Editing a minibinder against a Crocosphaera watsonii chemotaxis protein

The binder covered a largely hydrophobic helical surface and an adjoining loop on a methyl-accepting chemotaxis protein from Crocosphaera watsonii. It was a 75-residue minibinder that met this surface with two helices and their connecting loop.

Target sequence: MQKLGQGDLDQRVPVVGDDEIAELGSNINTMAQQIQYLLIEQEASAKRQQEEQAKYARQQEEIAHQEKRTF

Starting binder: PSERERIERKYEIKKGEVSSLTREAKRLEAEFAAEVAAGPITDELITRAEQLIAAANILESAGAALDSLERELNS

Predicted structure:
């Protein structure tokens, strides 16, 4: 499923000058980058967990097949 | 009202808008930072991040408009 807002997380706030508005925009851009980075890590972690579950399921299926062949 | 009085009114309105938008963006930023620290990235957190980016973009635009009005008053 495509996550809403990941395209919007590619958006950045223009940073012009060095006033309070520019500082806030800079902080928000940093946070947007941090969220994108954390999403990548979260997805990678979920994928690794999914692969381990699939590995476990295959091992359980193989054990069941071996038990069937043993009368 | 004179042209200068009209521009002065626009300036005061925009200045108020910038002040209000700045306060709201700071509030959203603080809430966002707390939620990022607290846990996994959720759809709700992504929505809040989008709100924050949108608020900051609106604020930047309002600030630019305020600067333009200030330049008109000083010309």
């Amino acid at each position: 499923m495509q996550k809403l807002g990941q395209g919007d997380l590619d958006q950045r706030v223009p940073v012009v000058g060095d006033d309070e508005i520019a500082e806030l925009g800079s902080n928000i851009n940093t946070m947007a980058q941090q969220i994108q980075y954390l999403l990548i890590e979260q997805e990678a972690s979920a994928k690794r967990q999914q692969e381990e579950q699939a590995k476990y399921a295959r091992q359980q299926e193989e054990i069941a097949h071996q038990e069937k062949r043993t009368f | 009202p004179s042209e200068r009085e009209r521009i002065e009114r626009k300036y005061e309105i925009k200045k108020g808008e910038v002040s209000s938008l700045t306060r709201e963006a700071k509030r959203l930023e603080a809430e966002f930072a707390a939620e990022v620290a607290a846990g996994p990235i959720t759809d709700e957190l992504i929505t809040r991040a989008e709100q924050l980016i949108a608020a900051a973009n609106i604020l930047e635009s309002a600030g630019a408009a305020l600067d333009s009005l200030e330049r008109e008053l000083n010309s």

The binder's first helix lay along target E20, L24, M31 and I35, and its loop reached target L38, L39 and Q42. Its second helix followed the target loop from D8 to P14 and also met target I21 and I28.

All structures and outcomes here were computed, and none was confirmed by experiment. Each candidate was made from, and compared with, the best design so far, called the incumbent.

1. A25V outperformed the starting design in silico. Alanine in the first helix had only grazed target L24, whereas valine also brushed target I28, and binder I41 gained contact with target I35. The larger nonpolar side chain probably fitted this hydrophobic patch better. The candidate became the incumbent.

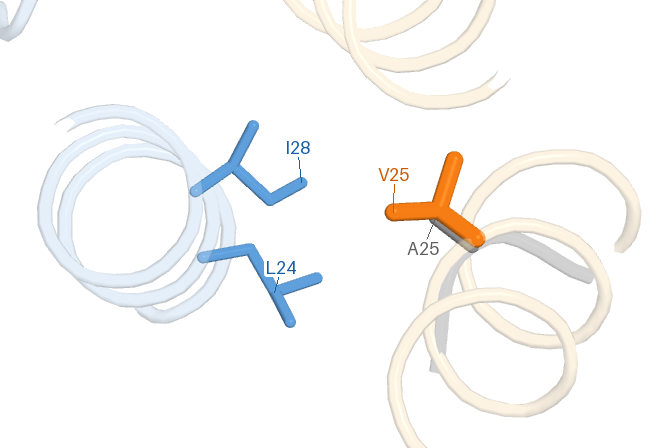
A25V beside target L24 and I28, with the old side chain gray, the new one orange and target residues blue. Throughout, dashed lines are the polar contacts of just the one model drawn; only those that persist from model to model count as bonds in the text.

2. V25M/L52I scored about level with the incumbent and was not kept. Methionine rested more fully against target L24, and isoleucine preserved the contact with target I28. Packing on target L9 and V13 was lost elsewhere, perhaps offsetting any gain.

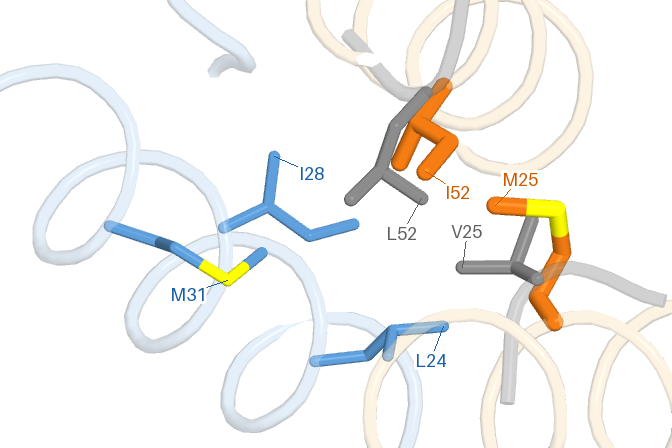
V25M/L52I with target L24, I28 and M31.

3. With E29V/P40F/I41L, computed binding went down sharply. In the incumbent, E29 had met target M31, P40 had grazed target Q42, and I41 had lain against target I35, L38 and L39. The candidate could not be placed reliably on the target, so its contacts offered no explanation.

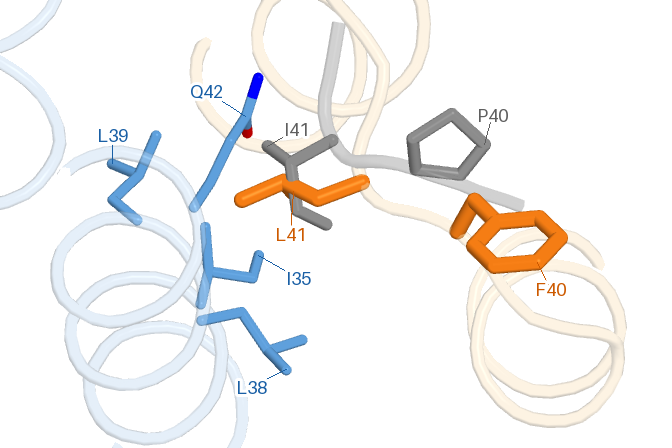
P40F/I41L with target I35, L38, L39 and Q42.

4. K26R/I53Y scored far below the incumbent. Arginine retained the salt bridge to target E20, while tyrosine kept contact with target L9 and Q11 and added I28 and A32. However, binder I46, E50 and N57 each lost packing, suggesting that the bulky ring displaced the second helix, although neither edit was tested alone.

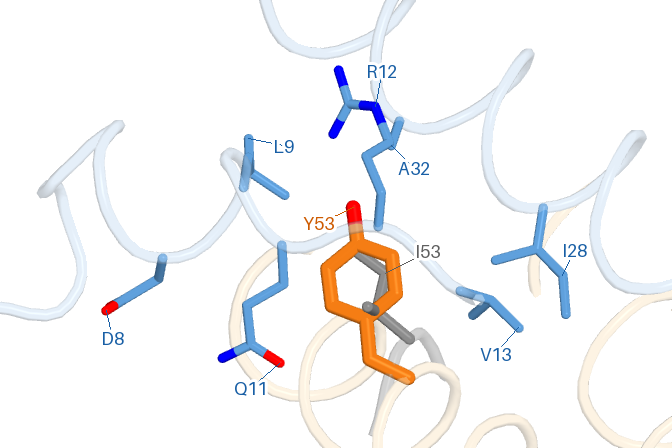
I53Y among target L9, Q11, I28, A32 and nearby residues.

5. A33S left computed binding essentially unchanged and was not carried forward. Alanine had only brushed target M31, and serine made no lasting contact, while binder I53 picked up target M31. Position 33 seemed to contribute little with either small side chain.

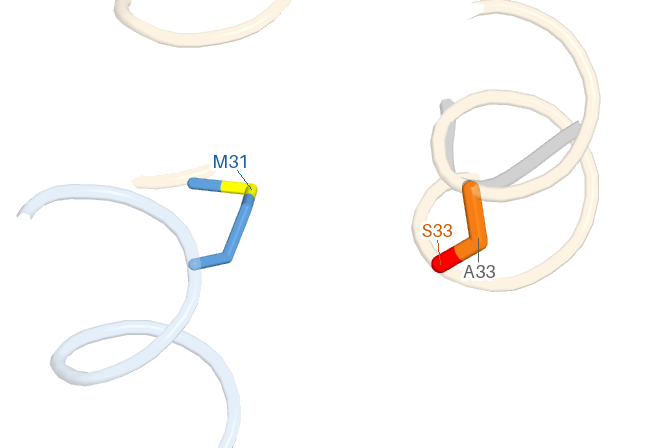
A33S beside target M31.

6. A33L/L59Y made the modelled interaction much weaker. Both edits added bulk, one where alanine had skimmed target M31 and the other where leucine had rested on target I21. Crowding was a possible cause, but no dependable arrangement of the complex emerged to show it.

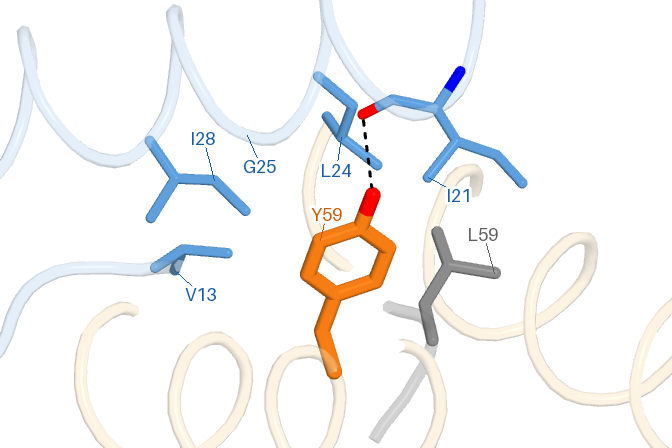
L59Y with target V13, I21, L24, G25 and I28.

7. I41Q/E50S underperformed in silico. Polar glutamine gave up isoleucine's packing on target I35, L38 and L39 and its backbone hydrogen bond to target Q42. New hydrogen bonds, from binder S50 to target D8 and from binder T42 to target Q42, apparently did not make up for the lost hydrophobic contact.

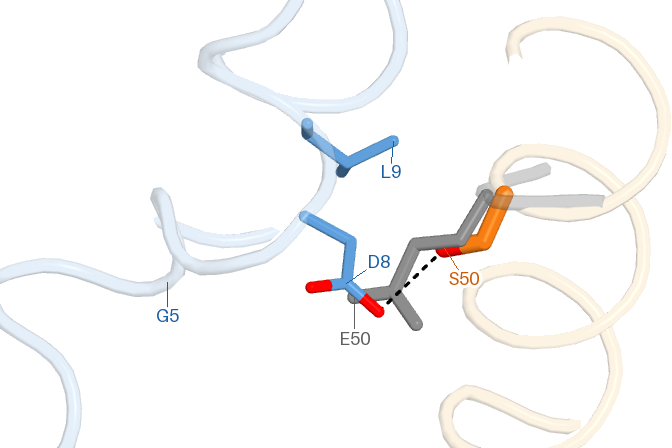
E50S with target G5, D8 and L9.

8. L59F lowered computed binding steeply. Leucine had packed against target I21, but the phenylalanine candidate had no trustworthy placement. This single edit suggested that position 59 could not accommodate a rigid aromatic ring, which could also account for candidate 6.

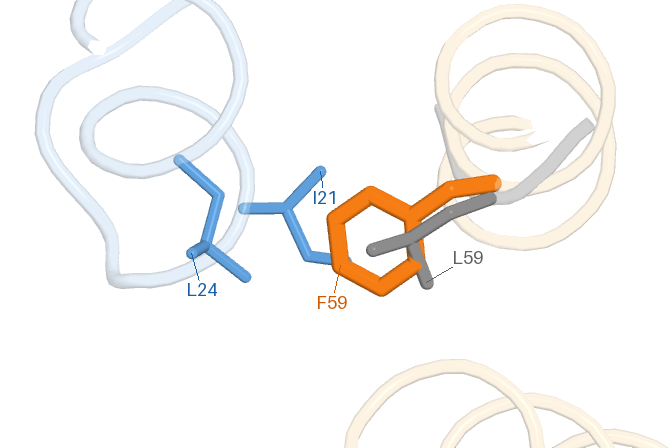
L59F laid onto the earlier design's pose, beside target I21 and L24.

9. A33K/L52R/E60R scored below the incumbent. Binder K33 found no steady partner, R52 only grazed target I28 where leucine had packed, and R60 still lay against target P14. Placing a charge beside hydrophobic target I28 was a plausible cost, though the three edits could not be separated.

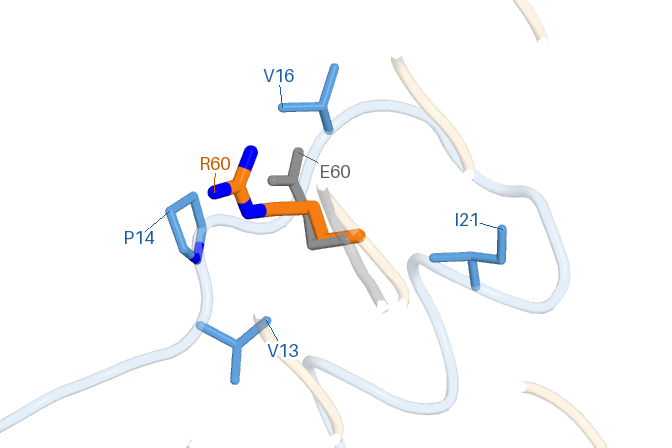
E60R with target V13, P14, V16 and I21.

10. V25A/I41L underperformed by a wide margin in silico. Alanine lost the light touch on target I28. Leucine kept contact with target L38 and L39 but lost target I35 and the backbone hydrogen bond to target Q42. Undoing A25V probably explained part of the decline, and leucine's different branching may have added to it.

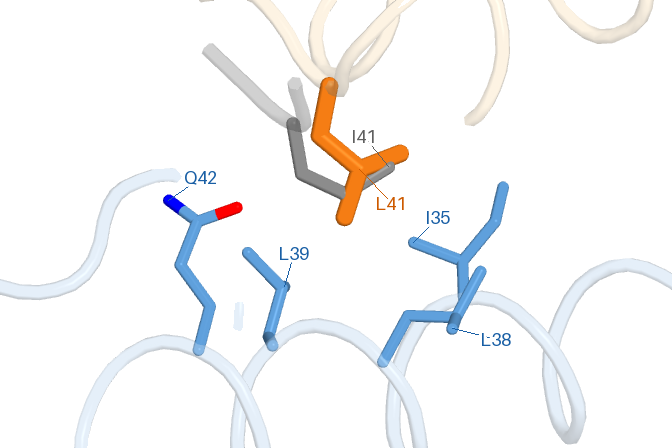
I41L with target I35, L38, L39 and Q42.

11. With N57T/L59V, the modelled interaction got stronger. Asparagine had touched target V13 and hydrogen-bonded to the backbone of target R12, whereas threonine settled against target P14. Valine kept the contact with target I21. Binder V25, E29 and V36 gained packing while I41 and E50 lost some, so the compact pair may have let the helices seat differently. Both edits passed into the new incumbent.

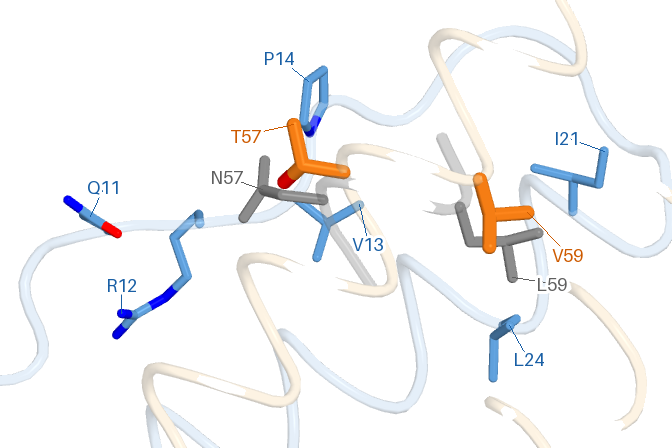
N57T/L59V with target Q11 through P14, I21 and L24.

12. F32W/A49M scored far below the incumbent. Tryptophan retained phenylalanine's contacts with target M31 and I35, and methionine reached beyond target L9 to I28, M31 and A32. The broader contacts did not explain the decline, although two larger side chains might have overfilled the space.

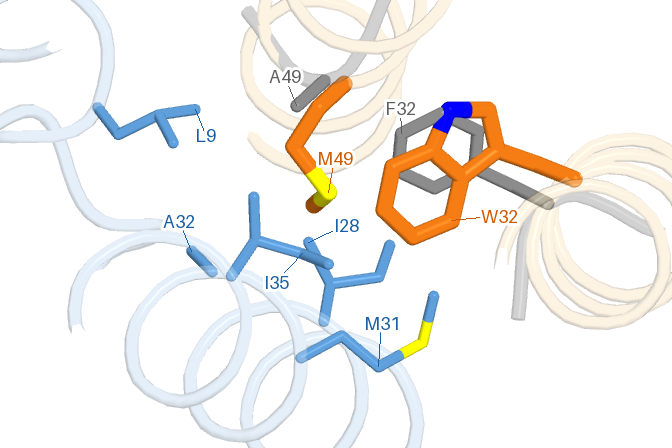
F32W/A49M with target L9, I28, M31, A32 and I35.

13. F32V/E50N/E60Q raised computed binding. Valine kept contact with target M31 but not I35, and glutamine with target I21 but not P14. Asparagine replaced a negative charge close to target D8 and hydrogen-bonded to that residue's backbone instead of the backbone of target G7. Relief of repulsion was a plausible reason, but no edit was isolated. All three entered the incumbent.

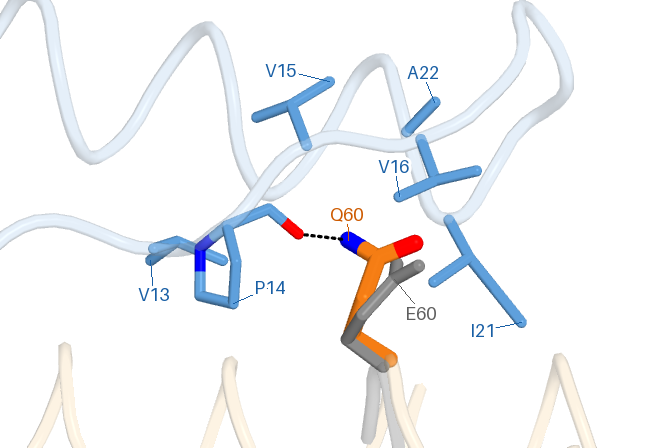
E60Q with target V13 through V16, I21 and A22.

14. E29A/I41V scored on a par with the incumbent, which stayed in place. Alanine only brushed target I28 and M31, where glutamate had packed against target L24 and I28. Valine, beta-branched like isoleucine, preserved the contacts with target L38 and L39 and the hydrogen bond to target Q42, and added packing on target I35 and Q42.

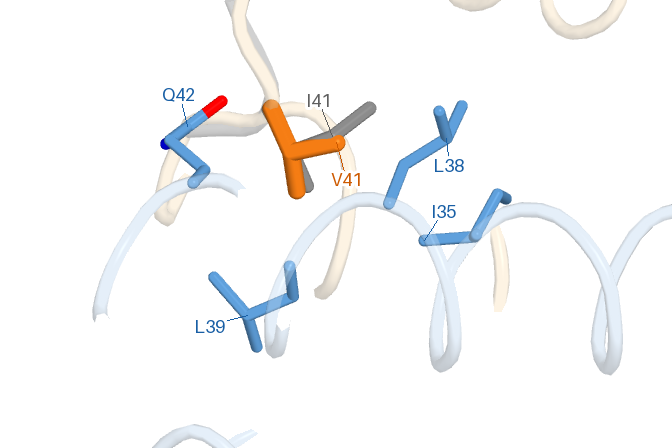
I41V with target I35, L38, L39 and Q42.

15. After A49V/V59L, the modelled interaction was about as strong as before. Valine sat more closely against target L9, and leucine still met target I21. Binder Q60 gained a hydrogen bond to the backbone of target V16, while binder K26 and V36 lost some packing. These modest aliphatic enlargements seemed tolerable together, but were not kept.

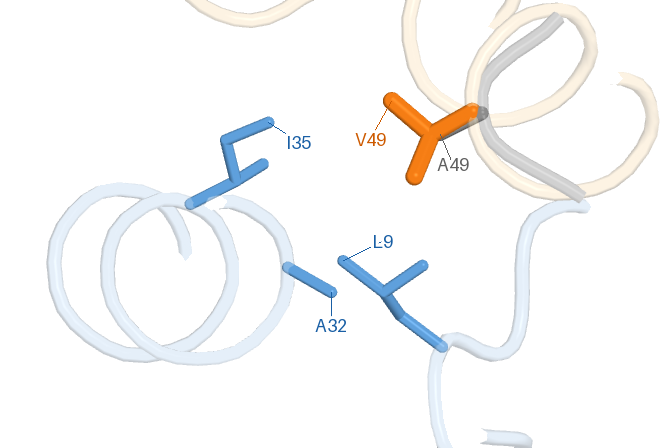
A49V with target L9, A32 and I35.

16. E29D/I41V made no appreciable difference to computed binding, and the incumbent remained. The shorter aspartate only skimmed target L24, I28 and M31. Valine again met target I35, L38 and L39 and kept the backbone hydrogen bond to target Q42, supporting the inference that it could stand in for isoleucine.

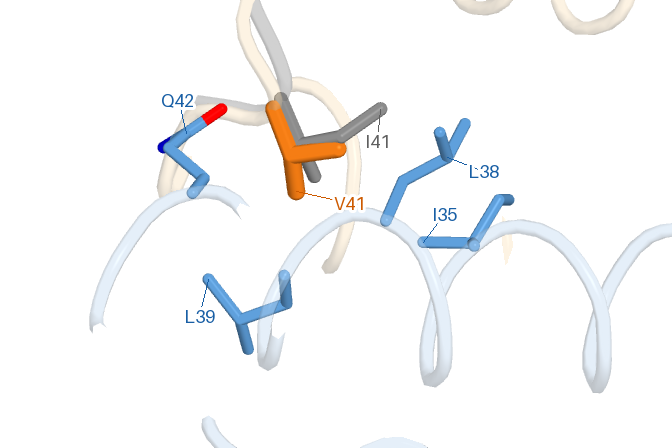
I41V beside target I35, L38, L39 and Q42.

The best design overall was candidate 13, which carried A25V/F32V/E50N/N57T/L59V/E60Q. It scored far above the starting design, and its interface was predicted with confidence.

Final binder: PSERERIERKYEIKKGEVSSLTREVKRLEAEVAAEVAAGPITDELITRANQLIAAATIVQSAGAALDSLERELNS

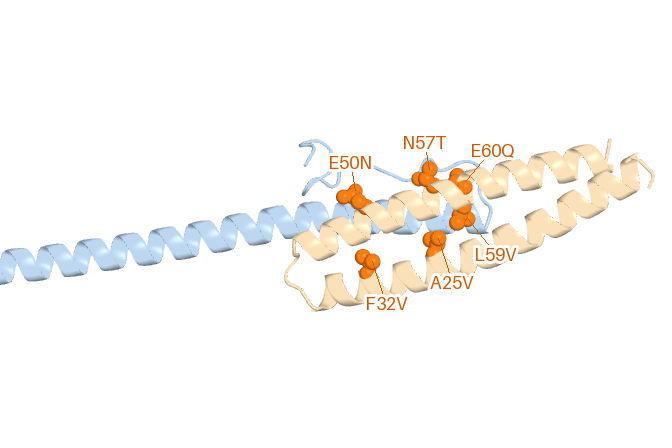
The final complex, with the target pale blue, the binder pale orange and side chains that differ from the start as orange spheres.

The predictions favored compact aliphatic side chains along the target's hydrophobic surface: binder V25 on target L24, V32 and V36 around target M31, L52 on target I28, and valine or leucine at position 59 on target I21. Only A25V was shown to help on its own. At binder position 41, isoleucine or valine covered target L38 and L39 while preserving the backbone hydrogen bond to target Q42, which candidates with leucine or glutamine did not show.

Along the target loop, the favored design placed I53 and A56 on target V13, T57 on target P14 and neutral N50 beside acidic target D8. It also set neutral Q60 against target I21 and kept the salt bridge from K26 to target E20.

The predictions argued most directly against an aromatic ring at binder position 59. Combined edits also cautioned against tyrosine at 53, tryptophan at 32 together with methionine at 49, and positive charges added jointly at 33, 52 and 60. On this surface, a close fit with modest side chains was predicted to serve better than added bulk.